The target is the YgjP-like metallopeptidase domain-containing protein from Desulfobacter.

Target sequence: MQGIRRFFPASPKGWEYDLVYKRIRHIYFRIYPDKKIVRISAPSQITPQTLERAIQAKSAWLMEKMNALGNVPLPSNPWPAMKDSCSCMVWGRQRPVVRGALNSRPGICLTTESEIIIRVPSDFDAKKEETLWNRWLRSLLTERIQILLEKWQPVMGVEPSEVRLKKMKTRWGSCNTIVRRIWINAVLVHLEPCLLEYVLVHELVHLLEPGHTKRFYQIMETYLPDWKIKESRLNQIALRQCLSN

Starting nanobody, numbered sequentially along the chain: QVQLVETGGGLVQPGGSLRLSCTASGDGEPPFYENWVRQAPGKGLEWLSGIYVRGGKTYYADSVKGRFTISRDNAKNTLYLQMNSLQPDDTAVYFCAKSLWYVAPGQGNVDTFDYWGQGTQVTVSS

Here is the predicted structure of the unmutated complex.
Amino acid sequence: MQGIRRFFPASPKGWEYDLVYKRIRHIYFRIYPDKKIVRISAPSQITPQTLERAIQAKSAWLMEKMNALGNVPLPSNPWPAMKDSCSCMVWGRQRPVVRGALNSRPGICLTTESEIIIRVPSDFDAKKEETLWNRWLRSLLTERIQILLEKWQPVMGVEPSEVRLKKMKTRWGSCNTIVRRIWINAVLVHLEPCLLEYVLVHELVHLLEPGHTKRFYQIMETYLPDWKIKESRLNQIALRQCLSN
Amino acid sequence: QVQLVETGGGLVQPGGSLRLSCTASGDGEPPFYENWVRQAPGKGLEWLSGIYVRGGKTYYADSVKGRFTISRDNAKNTLYLQMNSLQPDDTAVYFCAKSLWYVAPGQGNVDTFDYWGQGTQVTVSS
């Protein structure tokens, strides 16, 4: 492995390359921003010269992505880490989490001072607290979706039958145009509300134009003229989340 | 699991009134959209009214608009249906049905709603 390090491009501080040989036909580059690793998967029969040329050809792209991903904040609390006792990202802002005195039913609220207050019995185990947390996050996201649907349904002349939430690994949302069911990625509760709006409008456009045609983007431009900015922001976040797993 | 229990049904004369209640017990995901649905003898399910828990926005089927009023008591977590000017064709089993998700008003079938009550009989006859 020592000889192979000589042909890796320079990397930003803290980043390392990890070369793995596999039974594949093409070289793949995978970036892990949380670990600051670039994994290069290469065919097991590849010559060193071919590998070096492929890596050098990607060097500018890799440098650009490592720099971009190193500067884009990860969601500070992915679903498993939402129980951080210190803070959580909600609606694009890092918010302190404070434990309050239990004076009624267990619950979580977001105050006007931008704090998250959690009230649970002292004997609540971690599972019960996680369940309460996930229910609260779901309620926030669903409430915002209702507001957005009331705004956009009359404007666009569309009505989905259902809008449901789930964690999605590779998509921000989806639309089944036959049953008119929209799925929204639950992680969007952590991001700026305008990004949720973009995703929802994008899926609503599928009720007018099922494919990503020229007409689809004309409709998108009509309703959200700045949609490319939102898409670019989400692509940066999606790349970071996808590579973190 | 969440269990829904309807109460307040019974026998009433034409032109009369009843108030149905739906209480929830058990542990489960809180609903987002709460509804009343009825089934007349030998007929399919008929959606009557719905209320979104946030904001309290209400919706009614044309068949009951102006006569029925849906409401919630948030402190008691109880759903109500006030039924006025009842007629014999309002005779049915009345169910509360609740969804965890957004559902368009008046949309759905038995698979759309996540929680169902056992139903309460309403009979309108002279």

All structures and effects on binding described here are computed, and none has been tested experimentally.

## Trial 1: F32L

The CDR1 mutant F32L shows diminished predicted binding. Binder Phe32 rests against Thr142, Glu143 and Gln146 on a target helix, whereas the leucine variant cannot be placed reliably. A broad aromatic ring may cover this surface better than a smaller, branched side chain. The starting design remains the incumbent.

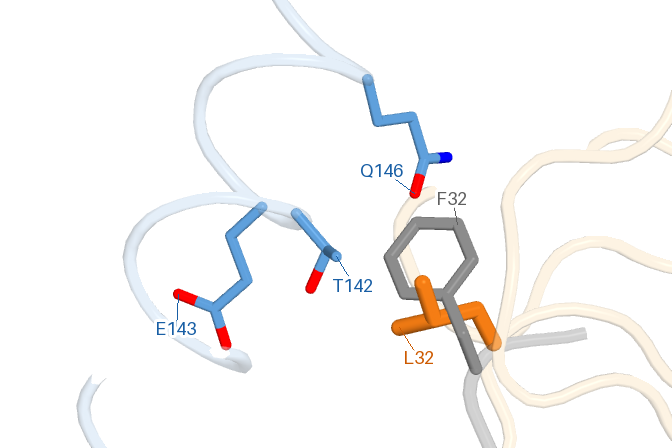
F32L beside target Thr142, Glu143 and Gln146, with the old side chain in gray, the new one in orange and target residues in blue. Here and below, any dashes link polar atoms that lie close in one sampled model; the text counts only contacts that most of the models share.

## Trial 2: Y52T

Introducing Y52T into CDR2 greatly lowers predicted affinity. Binder Tyr52 lies against target Gln146 on the same helix. Threonine is probably too short to do so, although the variant's binding geometry is too uncertain to confirm this. Tyr52 stays.

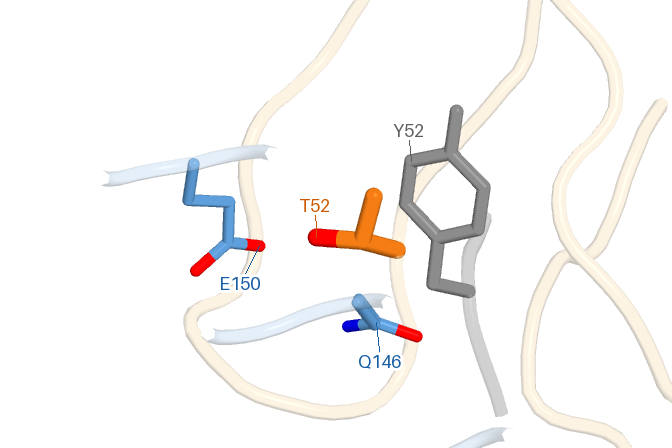
Y52T with target Gln146 and Glu150.

## Trial 3: L100T and T112A

Following L100T and T112A in CDR3, the binder is predicted to bind more strongly. Leu100 only grazes the target's helical Arg138, while Thr100 forms side-chain and backbone hydrogen bonds with it. Binder position 112 stays in marginal contact with target Glu162, and binder Arg54 gains a backbone hydrogen bond to target Gln146. A small hydroxyl-bearing residue plausibly suits arginine better than leucine does, but neither edit is tested alone. Both enter the incumbent.

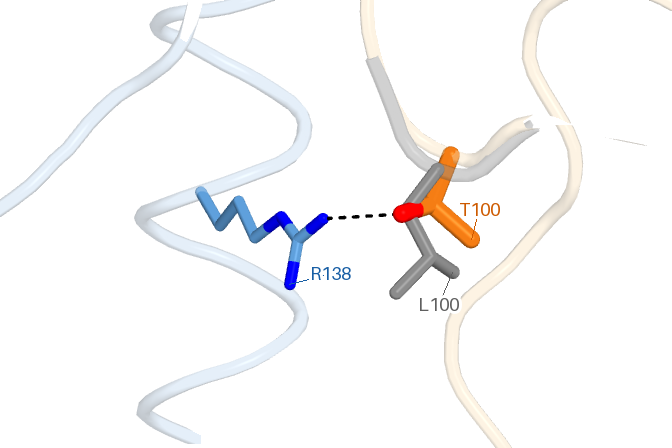
L100T with target Arg138.

## Trial 4: V103Q

In the model, the CDR3 edit V103Q seems to hurt binding severely. Binder Val103 merely brushes target Ser161 and Glu162, and the variant has no dependable pose, so contacts do not explain the loss. Valine favors extended backbones and may help its neighbors pair with the target's main chain. The edit is dropped.

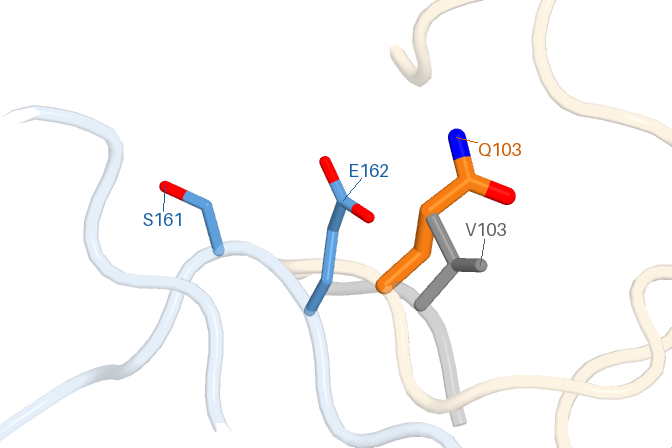
V103Q with target Ser161 and Glu162.

## Trial 5: W101E

The computed binding call for W101E in CDR3 is a large loss. Binder Trp101 lies against target Arg138, Arg164 and Leu165, between a helix and a strand. Glutamate forms salt bridges with these arginines and a hydrogen bond to the Leu165 backbone. However, the pose shifts, and hydrogen bonds from binder Arg54 to target Gln146 and from binder Thr100 to target Arg138 disappear. Local charge pairing apparently cannot offset the missing ring and the wider disturbance. The incumbent stands.

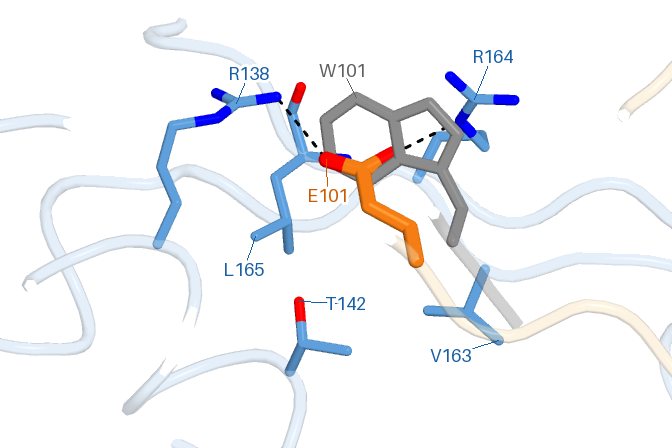
W101E with target Arg138, Arg164 and Leu165.

## Trial 6: G28W and R54L

The mutant carrying G28W in CDR1 and R54L in CDR2 shows sharply diminished predicted binding. Trp28 makes a backbone hydrogen bond to target Arg135, which Gly28 scarcely reaches in the incumbent. Leu54 still touches target Glu143 but gives up arginine's packing and hydrogen bonding with Gln146. Binder Thr100 also loses its bonds to target Arg138. Leucine may suit this polar, acidic patch poorly, but tryptophan's bulk could also be responsible. Neither edit is kept.

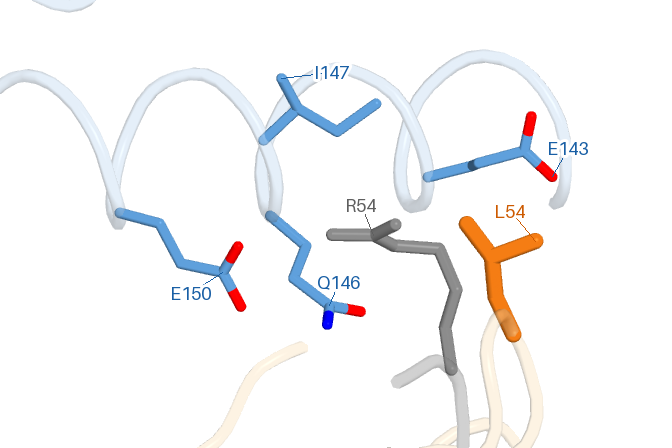
R54L with target Glu143, Gln146, Ile147 and Glu150.

## Trial 7: E29G

Introducing E29G into CDR1 lowers predicted affinity. Binder Glu29 lies against target Arg138 and forms a salt bridge with it, whereas glycine only skims Arg135. The backbone hydrogen bond between binder Thr100 and target Arg138 also goes. Removing a negative charge beside this basic helix is the likely cost, and Glu29 is retained.

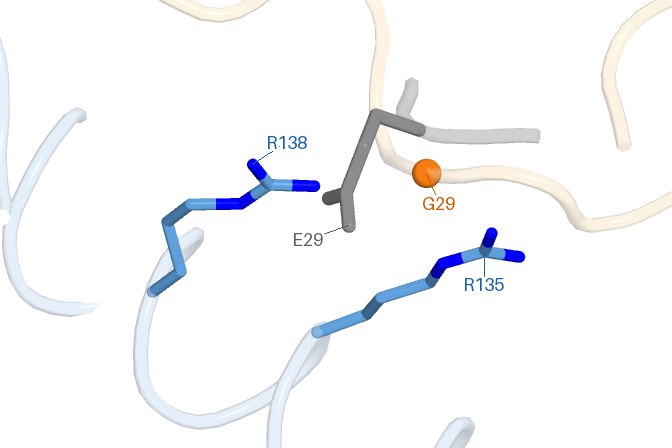
E29G with target Arg135 and Arg138.

## Trial 8: E29Y and T100W

Following E29Y and T100W, the binder is expected to bind far more weakly. Tyr29 settles against target Arg135 and Trp136, and Trp100 against Arg135 and Arg138. The salt bridge from Glu29 and the hydrogen bonds from Thr100 to target Arg138 are lost. Aromatic packing appears a poor substitute for those polar interactions, though the edits' effects cannot be separated. Both are discarded.

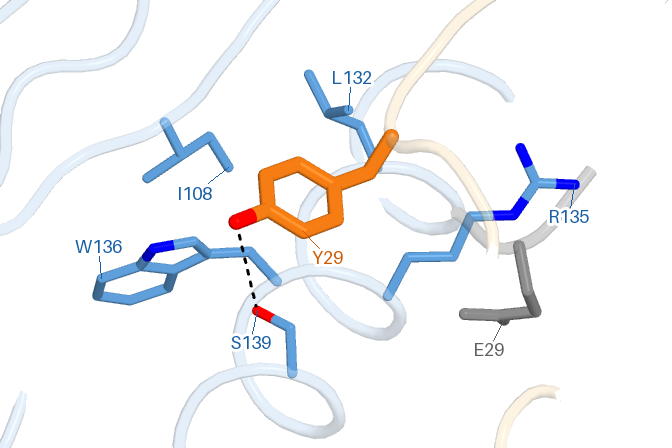
E29Y near target Leu132, Arg135, Trp136 and Ser139, with the old binder laid onto the new pose.

## Trial 9: F32S

F32S seems to hurt modeled binding greatly. In the incumbent, binder Phe32 covers target Thr142 and Gln146, while the serine variant yields no trustworthy placement. Together with F32L, this suggests that the position needs a large nonpolar surface, which leucine partly supplies and serine lacks. Phe32 stays.

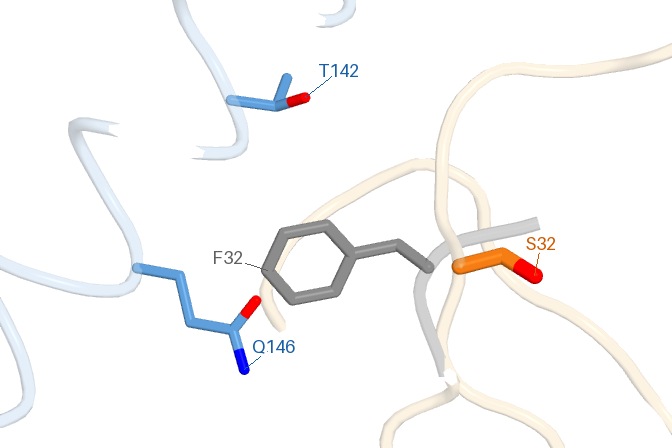
F32S near target Thr142 and Gln146, with the variant laid onto the earlier design's pose.

## Trial 10: W101H

The computed binding call for W101H is a gain. In place of tryptophan's packing against target Arg138, Arg164 and Leu165, histidine hydrogen-bonds to Glu162 and Arg164 and rests on Val163 and Arg164 of the target strand. Its compact ring can both donate and accept hydrogen bonds, which may suit these opposite charges better than tryptophan or glutamate does. The gain comes even though target Arg138 loses its packing with binder Glu29 and its hydrogen bonds with binder Thr100. His101 joins the incumbent.

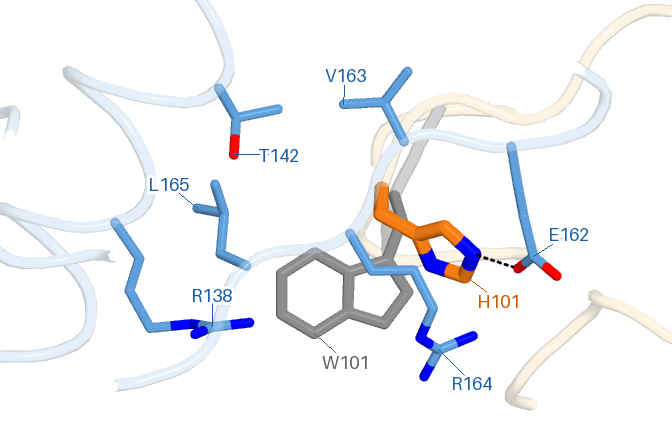
W101H with target Arg138, Glu162, Val163, Arg164 and Leu165.

## Trial 11: G28E

The CDR1 mutant G28E shows enhanced predicted binding. In this incumbent, Gly28 has a backbone hydrogen bond to target Arg135, which Glu28 hardly touches. Meanwhile, binder Asp27 gains a backbone hydrogen bond to Arg135, and binder Thr100 recovers a hydrogen bond to target Arg138. The benefit may therefore be indirect, arising from loop adjustment or added negative charge near the arginines. Glu28 is carried forward.

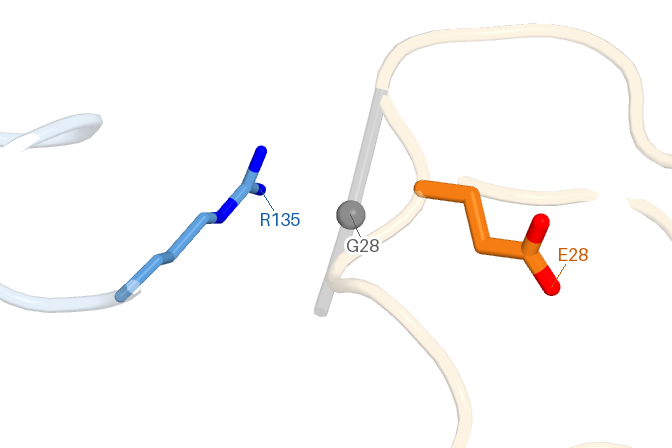
G28E with target Arg135.

## Trial 12: H101Y and A104P

Introducing H101Y and A104P into CDR3 greatly lowers predicted affinity. Tyr101 contacts target Glu162 and Arg164 but, unlike histidine, hydrogen-bonds only to the arginine. Pro104 keeps alanine's packing against the target loop at Glu159 and Ser161 but loses the main-chain hydrogen bond with Ser161, consistent with proline's lack of an amide hydrogen. Elsewhere in the binder, Tyr52 gains contact with target Gln146, Arg54 and Thr100 lose hydrogen bonds, and Ala112 loses its packing against target Glu162. Either edit could account for the result, and neither is kept.

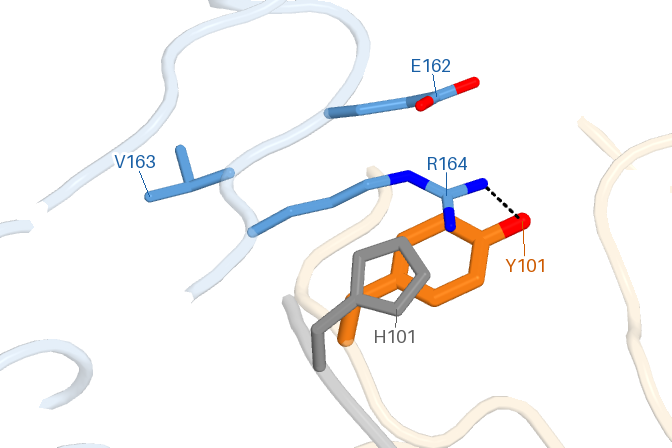
H101Y with target Glu162, Val163 and Arg164.

## Trial 13: Y102V

Following Y102V in CDR3, the binder is predicted to bind much more weakly. Valine preserves the contact with target Leu149 and the main-chain pairing with Val163, but loses tyrosine's packing against Glu162 and hydrogen bond to Gln153. Binder Arg54 and Thr100 again lose hydrogen bonds as Tyr52 meets target Gln146. Tyrosine's length and hydroxyl probably let it span the target's strand and helix as valine cannot. Tyr102 stays.

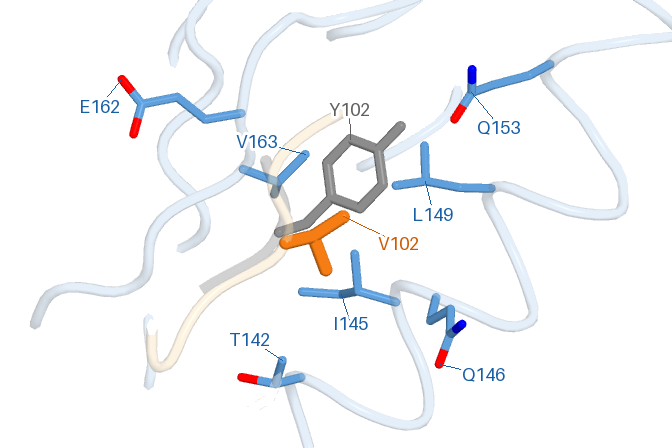
Y102V with target Leu149, Gln153, Glu162 and Val163.

## Trial 14: N109L

In the model, the CDR3 edit N109L seems to hurt binding severely. Binder Asn109 touches and hydrogen-bonds to target Ser161, whereas leucine makes no persistent contact. Binder Asp111 gains a backbone hydrogen bond to target Arg164, but binder Asp114 loses its salt bridge there, and Ala112 its packing against target Glu162. Since leucine is similar in size, asparagine's polar amide is probably what holds this part of the loop in place. The incumbent is unchanged.

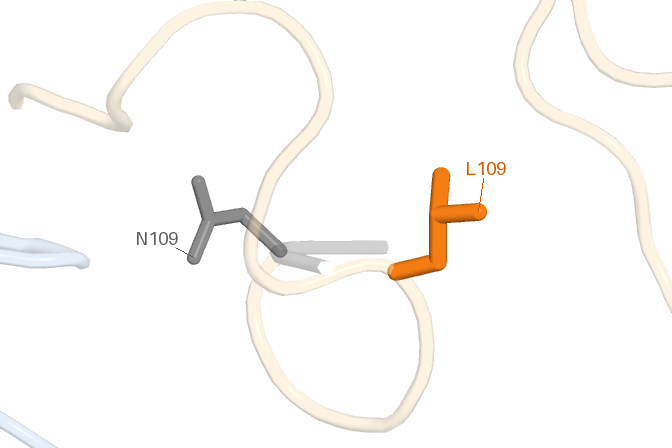
N109L with the old binder laid onto the new pose and no target residue close enough to be drawn.

## Final design

The best variant in the series carries G28E, L100T, W101H and T112A, and its predicted binding is far better than that of the starting design.

Final sequence: QVQLVETGGGLVQPGGSLRLSCTASGDEEPPFYENWVRQAPGKGLEWLSGIYVRGGKTYYADSVKGRFTISRDNAKNTLYLQMNSLQPDDTAVYFCAKSTHYVAPGQGNVDAFDYWGQGTQVTVSS

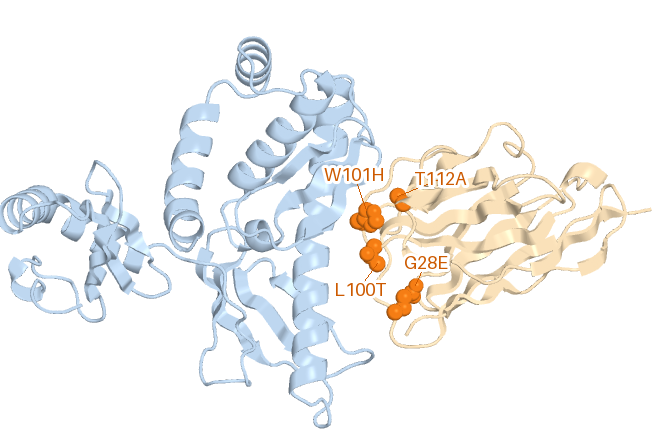
The final complex, with the target in pale blue, the binder in pale orange and side chains that differ from the start as orange spheres.

## What the predictions favor

The predictions favor a CDR3 that follows the target from Glu159 to Arg164, pairing main chains through binder positions 102 and 104. The preferred side chains are a compact polar ring at 101, tyrosine at 102, valine at 103 and a hydrogen-bonding amide at 109, while binder Asp114 pairs with target Arg164. Along the target helix, Arg135 and Arg138 are best matched by acidic residues at binder positions 27 to 29, accompanied by a small hydrogen-bonding residue at 100. Near target Thr142 to Ile147, the models favor aromatic residues at binder positions 32 and 52, with Arg54 opposite target Glu143.

The predictions argue against shrinking binder residues 32, 52 or 102, removing the acid at 29, or placing glutamate at 101, glutamine at 103 or leucine at 109. Proline at 104, leucine at 54, tyrosine at 29 or 101 and tryptophan at 28 or 100 also warrant caution, although each appears only alongside another edit.